The target was a hydantoin racemase from Synergistales: MTKQRIGLIRVLTTADEKLLNLHGELVMQYFPCFDVVSRCIPDQPEGIHDAETERIAVPKVLALAQEMEREGMDAVIVSCAGDPAVEEASRSLRIPVIGAGRAAASAALVTGLPVGVLGITKVVPEAMSRILGKNLAADAVPEGVESTLDLMKPEGIQALVAAGRFLAGRGARMLVLACTGMSTIGAAGILREKTGIPVIDPVRAQAAAAWTVLG

We started from this 72-residue minibinder: MSESEREFREIAELFRESLAKLPEASDEDAEDQADDLKYILFEMRKLPDGDPEEVAELERRLERAKRAVAAR

Predicted structure:
């Protein structure tokens, strides 16, 4: 059988092929049955970091998802925990559309455990908050970290771990990462070791959801 | 009591429970535990209905505990 084709949408504009393909490479590493084609939205080099940049990104993500369907993709992955355009694209496309936030929160909800959401921004993505409901025990952000670049520094890692331990102290028995940039630095592994509780990586959750849905 | 005020109370209690453990920490663990306590103070400062005088007091207690551990 030929491999299943996944269209992966990055929610920033980049000419850097390595950066463009970071999430798709992780998906294929987890599930070698996938061929992942990664593309980015246009005219948005800083990506999504607030409500305004999300609003601007939504029509771009939708248009790209529609293009990927026309090209014969078996599913679309939107690699952003904010799930921009995911609900709209799901209604518009005949193929599955999988958001990082929805996938990660749903995977956590299956366990029934109290969940701590660890993001970059103070606002928990709306779909994640809705899905987790009463299982959302707390949320946190690492102090002094405003971008994934800050996480690449030793003090960013220290702040990430402290935030994770804070969430565990607030009763979380599971952590969910609400930033796909955390996937590229292996944050889930670090947090799992340092907190002793399960940690859900959003890129891995998207890959598992695609594998399940297409399966 | 507002939701923010209730949250502040809960987090302050977490701080106090964690602070009580710091004197028992090994030298290896003490730095990490002190860093965790500093993070809890960061969370308390963000709450709009929190008590800044209590945060300042807890921070002073942390600094005293850190000095005591360092002097051992």
């Amino acid at each position: 059988m030929t491999k299943q084709r996944i269209g992966l949408i990055r929610v920033l504009t980049t000419a850097d092929e390595k950066l463009l393909n970071l999430h798709g490479e992780l998906v294929m590493q987890y599930f070698p049955c996938f061929d992942v084609v990664s593309r980015c939205i246009p005219d948005q080099p800083e990506g999504i970091h607030d409500a305004e940049t999300e609003r601007i990104a939504v029509p771009k993500v939708l248009a790209l998802a529609q293009e990927m369907e026309r090209e014969g993709m078996d599913a679309v992955i939107v690699s952003c925990a904010g799930d921009p355009a995911v609900e709209e694209a799901s209604r518009s496309l005949r193929i599955p559309v999988i958001g990082a936030g929805r996938a990660a929160a749903s995977a956590a909800l299956v366990t029934g455990l109290p969940v701590g959401v660890l993001g970059i921004t103070k606002v928990v993505p709306e779909a994640m908050s809705r899905i987790l409901g009463k299982n959302l025990a707390a949320d946190a952000v690492p102090e002094g970290v405003e971008s994934t670049l800050d996480l690449m520094k030793p003090e960013g890692i220290q702040a990430l771990v402290a935030a994770g331990r804070f969430l565990a102290g607030r009763g979380a028995r599971m952590l969910v990462l609400a930033c796909t940039g955390m996937s590229t630095i292996g944050a889930a592994g670090i947090l799992r070791e340092k907190t002793g509780i399960p940690v859900i990586d959003p890129v891995r959750a998207q890959a598992a959801a695609a594998w399940t849905v297409l399966g | 009591m507002s939701e923010s005020e209730r949250e502040f109370r809960e987090i302050a209690e977490l701080f106090r429970e964690s602070l009580a453990k710091l004197p028992e920490a090994s030298d290896e663990d003490a730095e990490d535990q002190a860093d965790d306590l500093k993070y809890i103070l960061f969370e308390m400062r963000k709450l709009p209905d929190g008590d800044p005088e209590e945060v300042a007091e807890l921070e002073r207690r942390l600094e005293r505990a850190k000095r005591a551990v360092a002097a051992r």

The site centered on a target helix bearing Phe166 between Arg165 and Arg170, beside a loop containing Val141 and Glu143. From the binder's first helix, Ile11 and Leu14 rested against Phe166 and Arg170, while Glu7 and Glu10 formed salt bridges with Arg170. From its second helix, Asp36 paired with Arg165, Phe42 leaned on Glu143, and Glu43 touched Phe166. Binder Tyr39 spanned helix and loop, hydrogen-bonding to the backbone of Val141.

Every structure and binding effect here was computed, not measured.

## Candidate 1: E10K/F42R/V69R

Compared with the starting design, our current lead, the binder carrying E10K/F42R/V69R showed a large loss of predicted affinity. No reliable bound arrangement emerged. Lysine put a positive charge where Glu10 had paired with target Arg170, so repulsion was plausible. But the binder also lost its Phe42 ring and changed Val69, outside the interface, so no single change could be blamed.

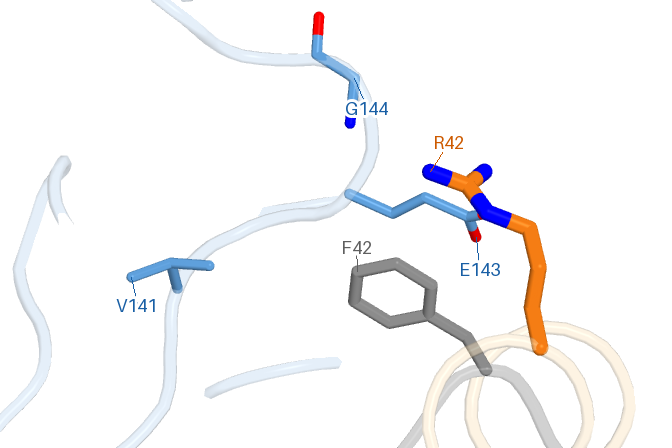
F42R overlaid on the earlier pose, with the old side chain gray, the new one orange, and target Val141, Glu143 and Gly144 blue. Here and below, any dashes link polar atoms that lie close in one sampled model; only those that persist from model to model count as bonds in the text.

## Candidate 2: I11M/D32G/D36Y

So, I11M/D32G/D36Y versus the current lead: the candidate was predicted to bind far more weakly. Its position on the target became uncertain. Tyrosine lacked the charge Asp36 had offered target Arg165, glycine may have loosened the binder's second helix, and methionine reshaped a contact with target Phe166. Any of these could have mattered.

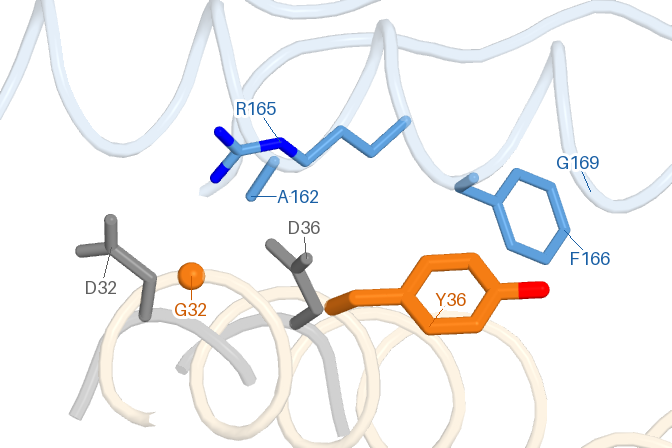
D36Y and D32G, with target Ala162, Arg165, Phe166 and Gly169.

## Candidate 3: I11Q

I11Q in the binder was expected to lower affinity sharply. This change alone left no convincing complex. Isoleucine had lain against target Phe166 and Arg170, and a polar amide probably made a poor substitute for hydrocarbon beside that aromatic ring.

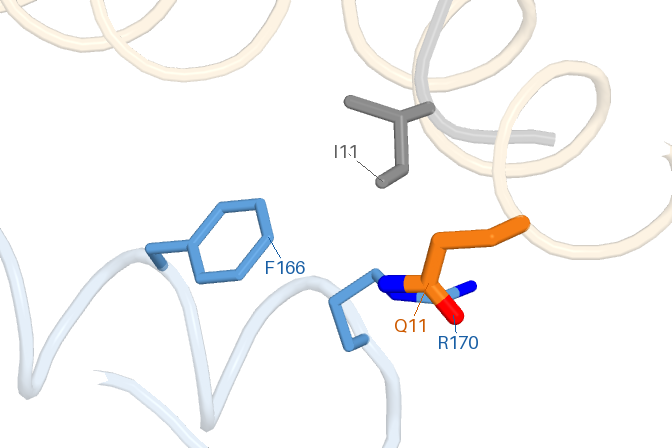
I11Q overlaid on the earlier pose, beside target Phe166 and Arg170.

## Candidate 4: D36S/F42R/E43Q

Our computed verdict on D36S/F42R/E43Q was strongly affinity-reducing. The binder could not be placed with confidence. The original side chains had met target Arg165, Glu143 and Phe166, respectively. Losing the salt bridge to Arg165 was one suspect, though these changes were not separated.

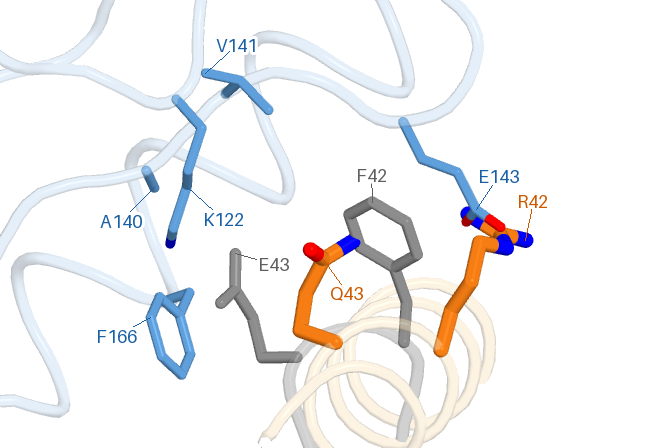
E43Q and F42R overlaid on the earlier pose, near target Lys122, Glu143 and Phe166.

## Candidate 5: R9E

Within the binder, R9E did not appreciably alter predicted affinity. Neither side chain held a lasting contact with the target, which may be why the charge reversal was tolerated. Binder Asp35 newly touched target Gln158, without evident benefit, and the change was not kept.

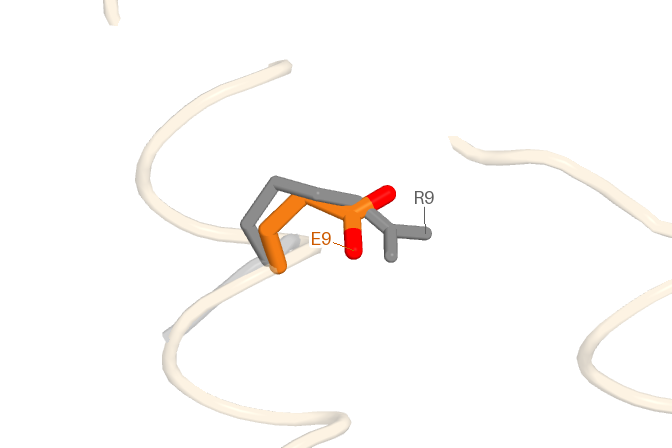
R9E, with no target residue close enough to draw.

## Candidate 6: L14W/D32E/E43M

Carrying L14W/D32E/E43M, the design was predicted to be a much weaker binder than the current lead. Leu14 had covered target Phe166, Gly169 and Arg170, Asp32 had grazed Arg165, and Glu43 had met Phe166. With no trustworthy new complex, we could not tell which replacement hurt.

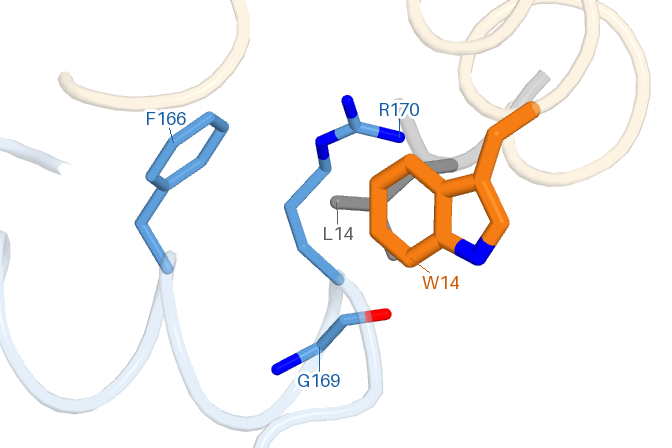
L14W overlaid on the earlier pose, against target Phe166, Gly169 and Arg170.

## Candidate 7: D32E/F42M/E43K

Compared with the current lead, the binder carrying D32E/F42M/E43K showed a loss of modelled affinity. Yet binder Glu32 gained a salt bridge to target Arg165, and binder Lys46 gained one to Glu143. Met42 and Lys43 still touched target Glu143 and Phe166, respectively. The contacts did not explain the loss, and extra salt bridges were no guarantee of improvement.

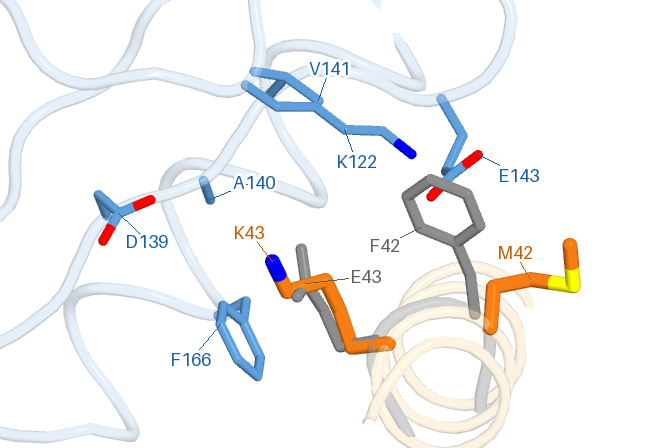
E43K and F42M, with target residues including Lys122, Glu143 and Phe166.

## Candidate 8: E43V

Now, E43V versus the current lead: the candidate bound far more weakly in the prediction. Valine touched target Phe166 just as glutamate had, so the contacts offered no explanation. Perhaps a short, branched side chain suited the binder's helix poorly, or the negative charge mattered.

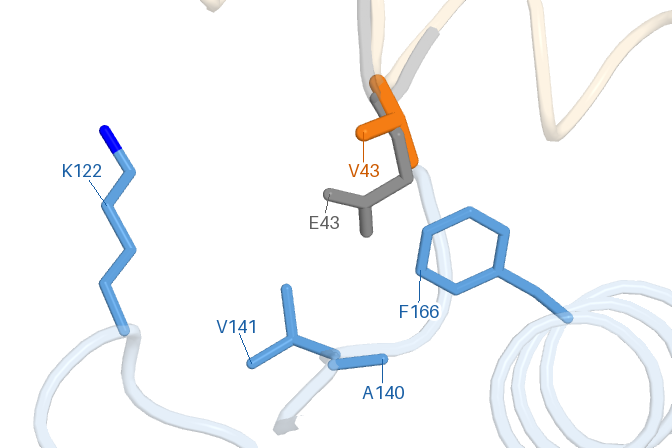
E43V, with target Lys122, Ala140, Val141 and Phe166.

## Candidate 9: K21A

K21A was expected to leave affinity essentially intact. Neither lysine nor alanine at this first-helix position engaged the target consistently, and the current lead stayed.

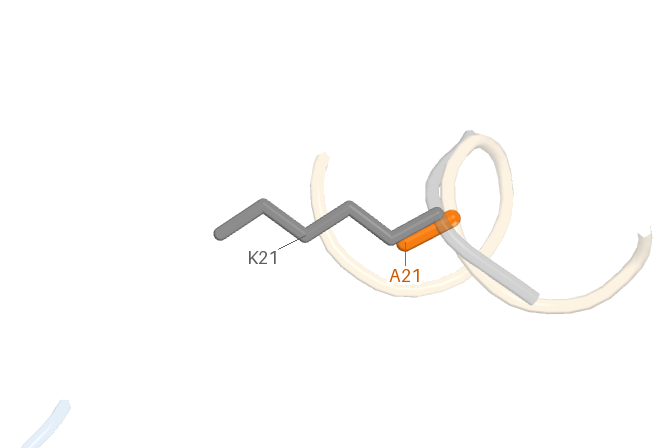
K21A, with no target residue near enough to show.

## Candidate 10: E10I/D32T/E43Y

The prediction for E10I/D32T/E43Y read strongly affinity-reducing. No dependable binding mode appeared. The binder had given up acidic side chains facing target Arg170, Arg165 and Phe166, which plausibly worsened its charge match to this arginine-bearing helix.

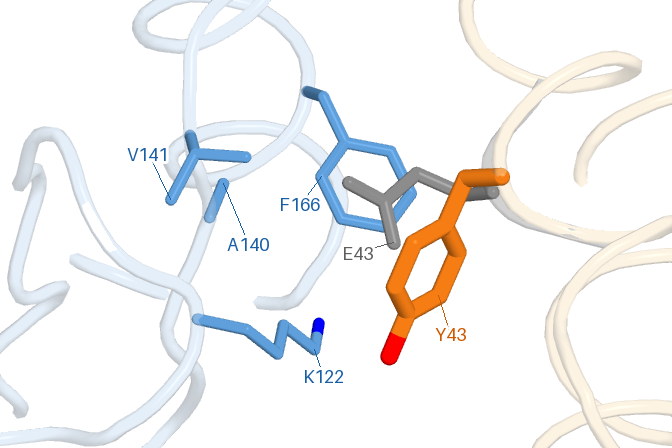
E43Y overlaid on the earlier pose, near target Lys122, Val141 and Phe166.

## Candidate 11: L14Y/F42H/E43D

Together, L14Y/F42H/E43D greatly decreased the binder's computed affinity. Its placement was unresolved. Binder positions 14 and 42 became more polar where they had met the target's helix and loop, and position 43 became shorter beside target Phe166. Poorer packing was a possible cause.

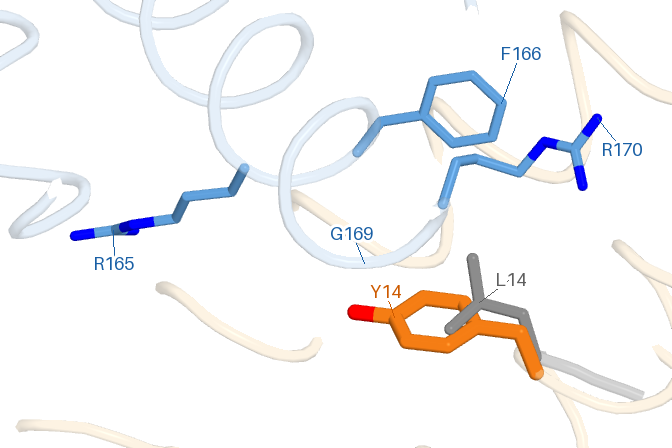
L14Y overlaid on the earlier pose, with target Arg165, Phe166, Gly169 and Arg170.

## Candidate 12: E53D

With E53D, the design was expected to bind much like the current lead. This conservative change sat in the binder's third helix, with no persistent target contact before or after. It was not carried forward.

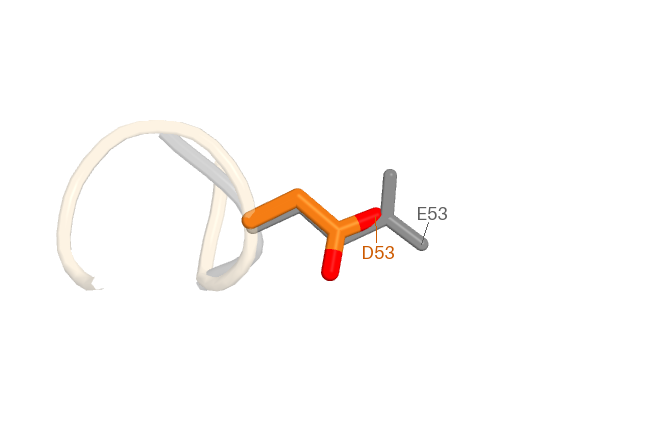
E53D, with no target residue within drawing range.

## Candidate 13: A34V

Compared with the current lead, the binder carrying A34V showed a gain in predicted affinity. Neither alanine nor valine made steady contact with the target, but nearby binder Asp32 gained a salt bridge to target Arg165. Valine may have acted indirectly, adjusting how the second helix sat. This candidate became the current lead.

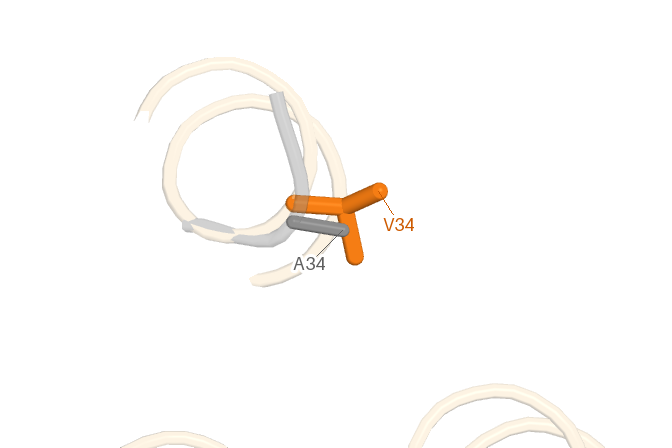
A34V, with no target residue close enough to appear.

## Candidate 14: L14W/S18L/K21A

So, L14W/S18L/K21A versus the current lead: the candidate was predicted to bind tighter. Tryptophan kept leucine's contacts with target Phe166, Gly169 and Arg170, while binder positions 18 and 21 stayed out of the interface. Binder Ile40 now reached Phe166 and binder Phe42 reached Val141, although Glu7 lost its salt bridge to Arg170.

A broad ring might suit the space over target Gly169, which has no side chain. Still, L14W was never tried alone, and it had also appeared in the much poorer candidate 6, so context apparently mattered. All three changes joined A34V in the current lead.

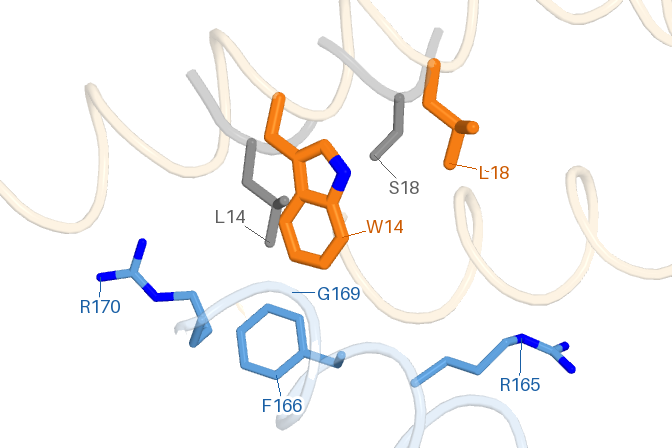
L14W and S18L, with target Arg165, Phe166, Gly169 and Arg170.

## Candidate 15: W14E

W14E was expected to lower affinity substantially. Glutamate made a salt bridge with target Arg170 but gave up tryptophan's packing across Phe166, Gly169 and Arg170. Covering this patch seemed to be worth more than another charge pair, and Trp14 stayed.

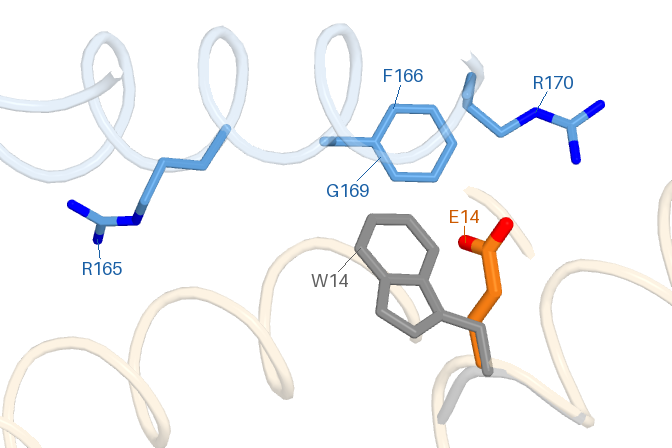
W14E, with target Arg165, Phe166, Gly169 and Arg170.

## Candidate 16: I40L

The computed verdict on I40L was affinity-enhancing. Both side chains rested on target Phe166. Elsewhere, binder Glu7 settled against target Arg170 and recovered its salt bridge, while binder Ile11 lost contact with that arginine. Leucine's different branching may have fitted the ring, or its own helix, better. The change was kept.

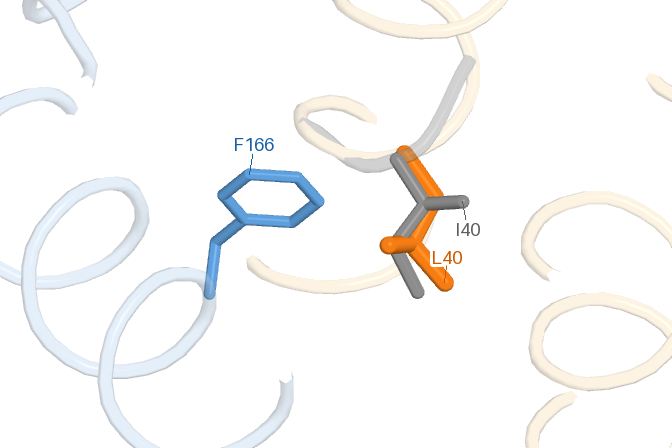
I40L, beside target Phe166.

## What this target wanted

Candidate 16 was the best overall, carrying L14W/S18L/K21A/A34V/I40L. It was predicted to bind far better than the starting design, with a confidently modelled interface.

Its sequence was: MSESEREFREIAEWFRELLAALPEASDEDAEDQVDDLKYLLFEMRKLPDGDPEEVAELERRLERAKRAVAAR

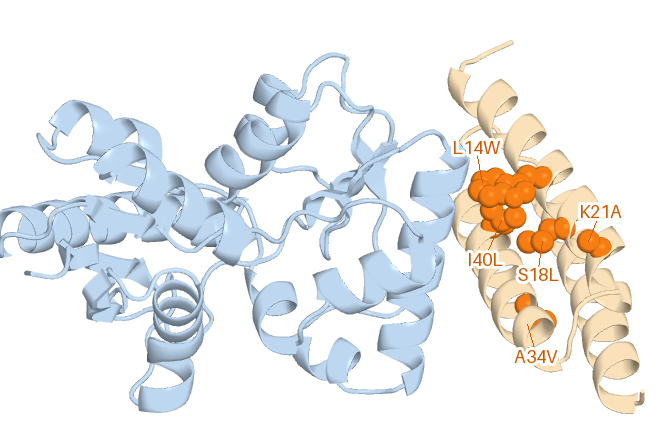
The whole final complex, with the target pale blue, the binder pale orange, and side chains differing from the start as orange spheres.

The predictions favored a nonpolar enclosure for target Phe166, built from the binder's aliphatic Ile11 and Leu40 and aromatic Trp14 and Tyr39. Around it, they favored binder acids: Glu7 and Glu10 facing target Arg170, and Asp32 and Asp36 facing Arg165. At the target's loop, binder Tyr39 supplied a hydrogen bond and Phe42 a ring against Val141 and Glu143, although neither these binder residues nor those four acids were tested individually.

The clearest things to avoid were a polar side chain at binder position 11, an acid at 14, and valine at 43; indeed, every candidate that replaced Glu43 fared worse. Overall, the predictions favored keeping Phe166 covered and the arginines paired, then refining the fit with nonpolar changes in and around the interface.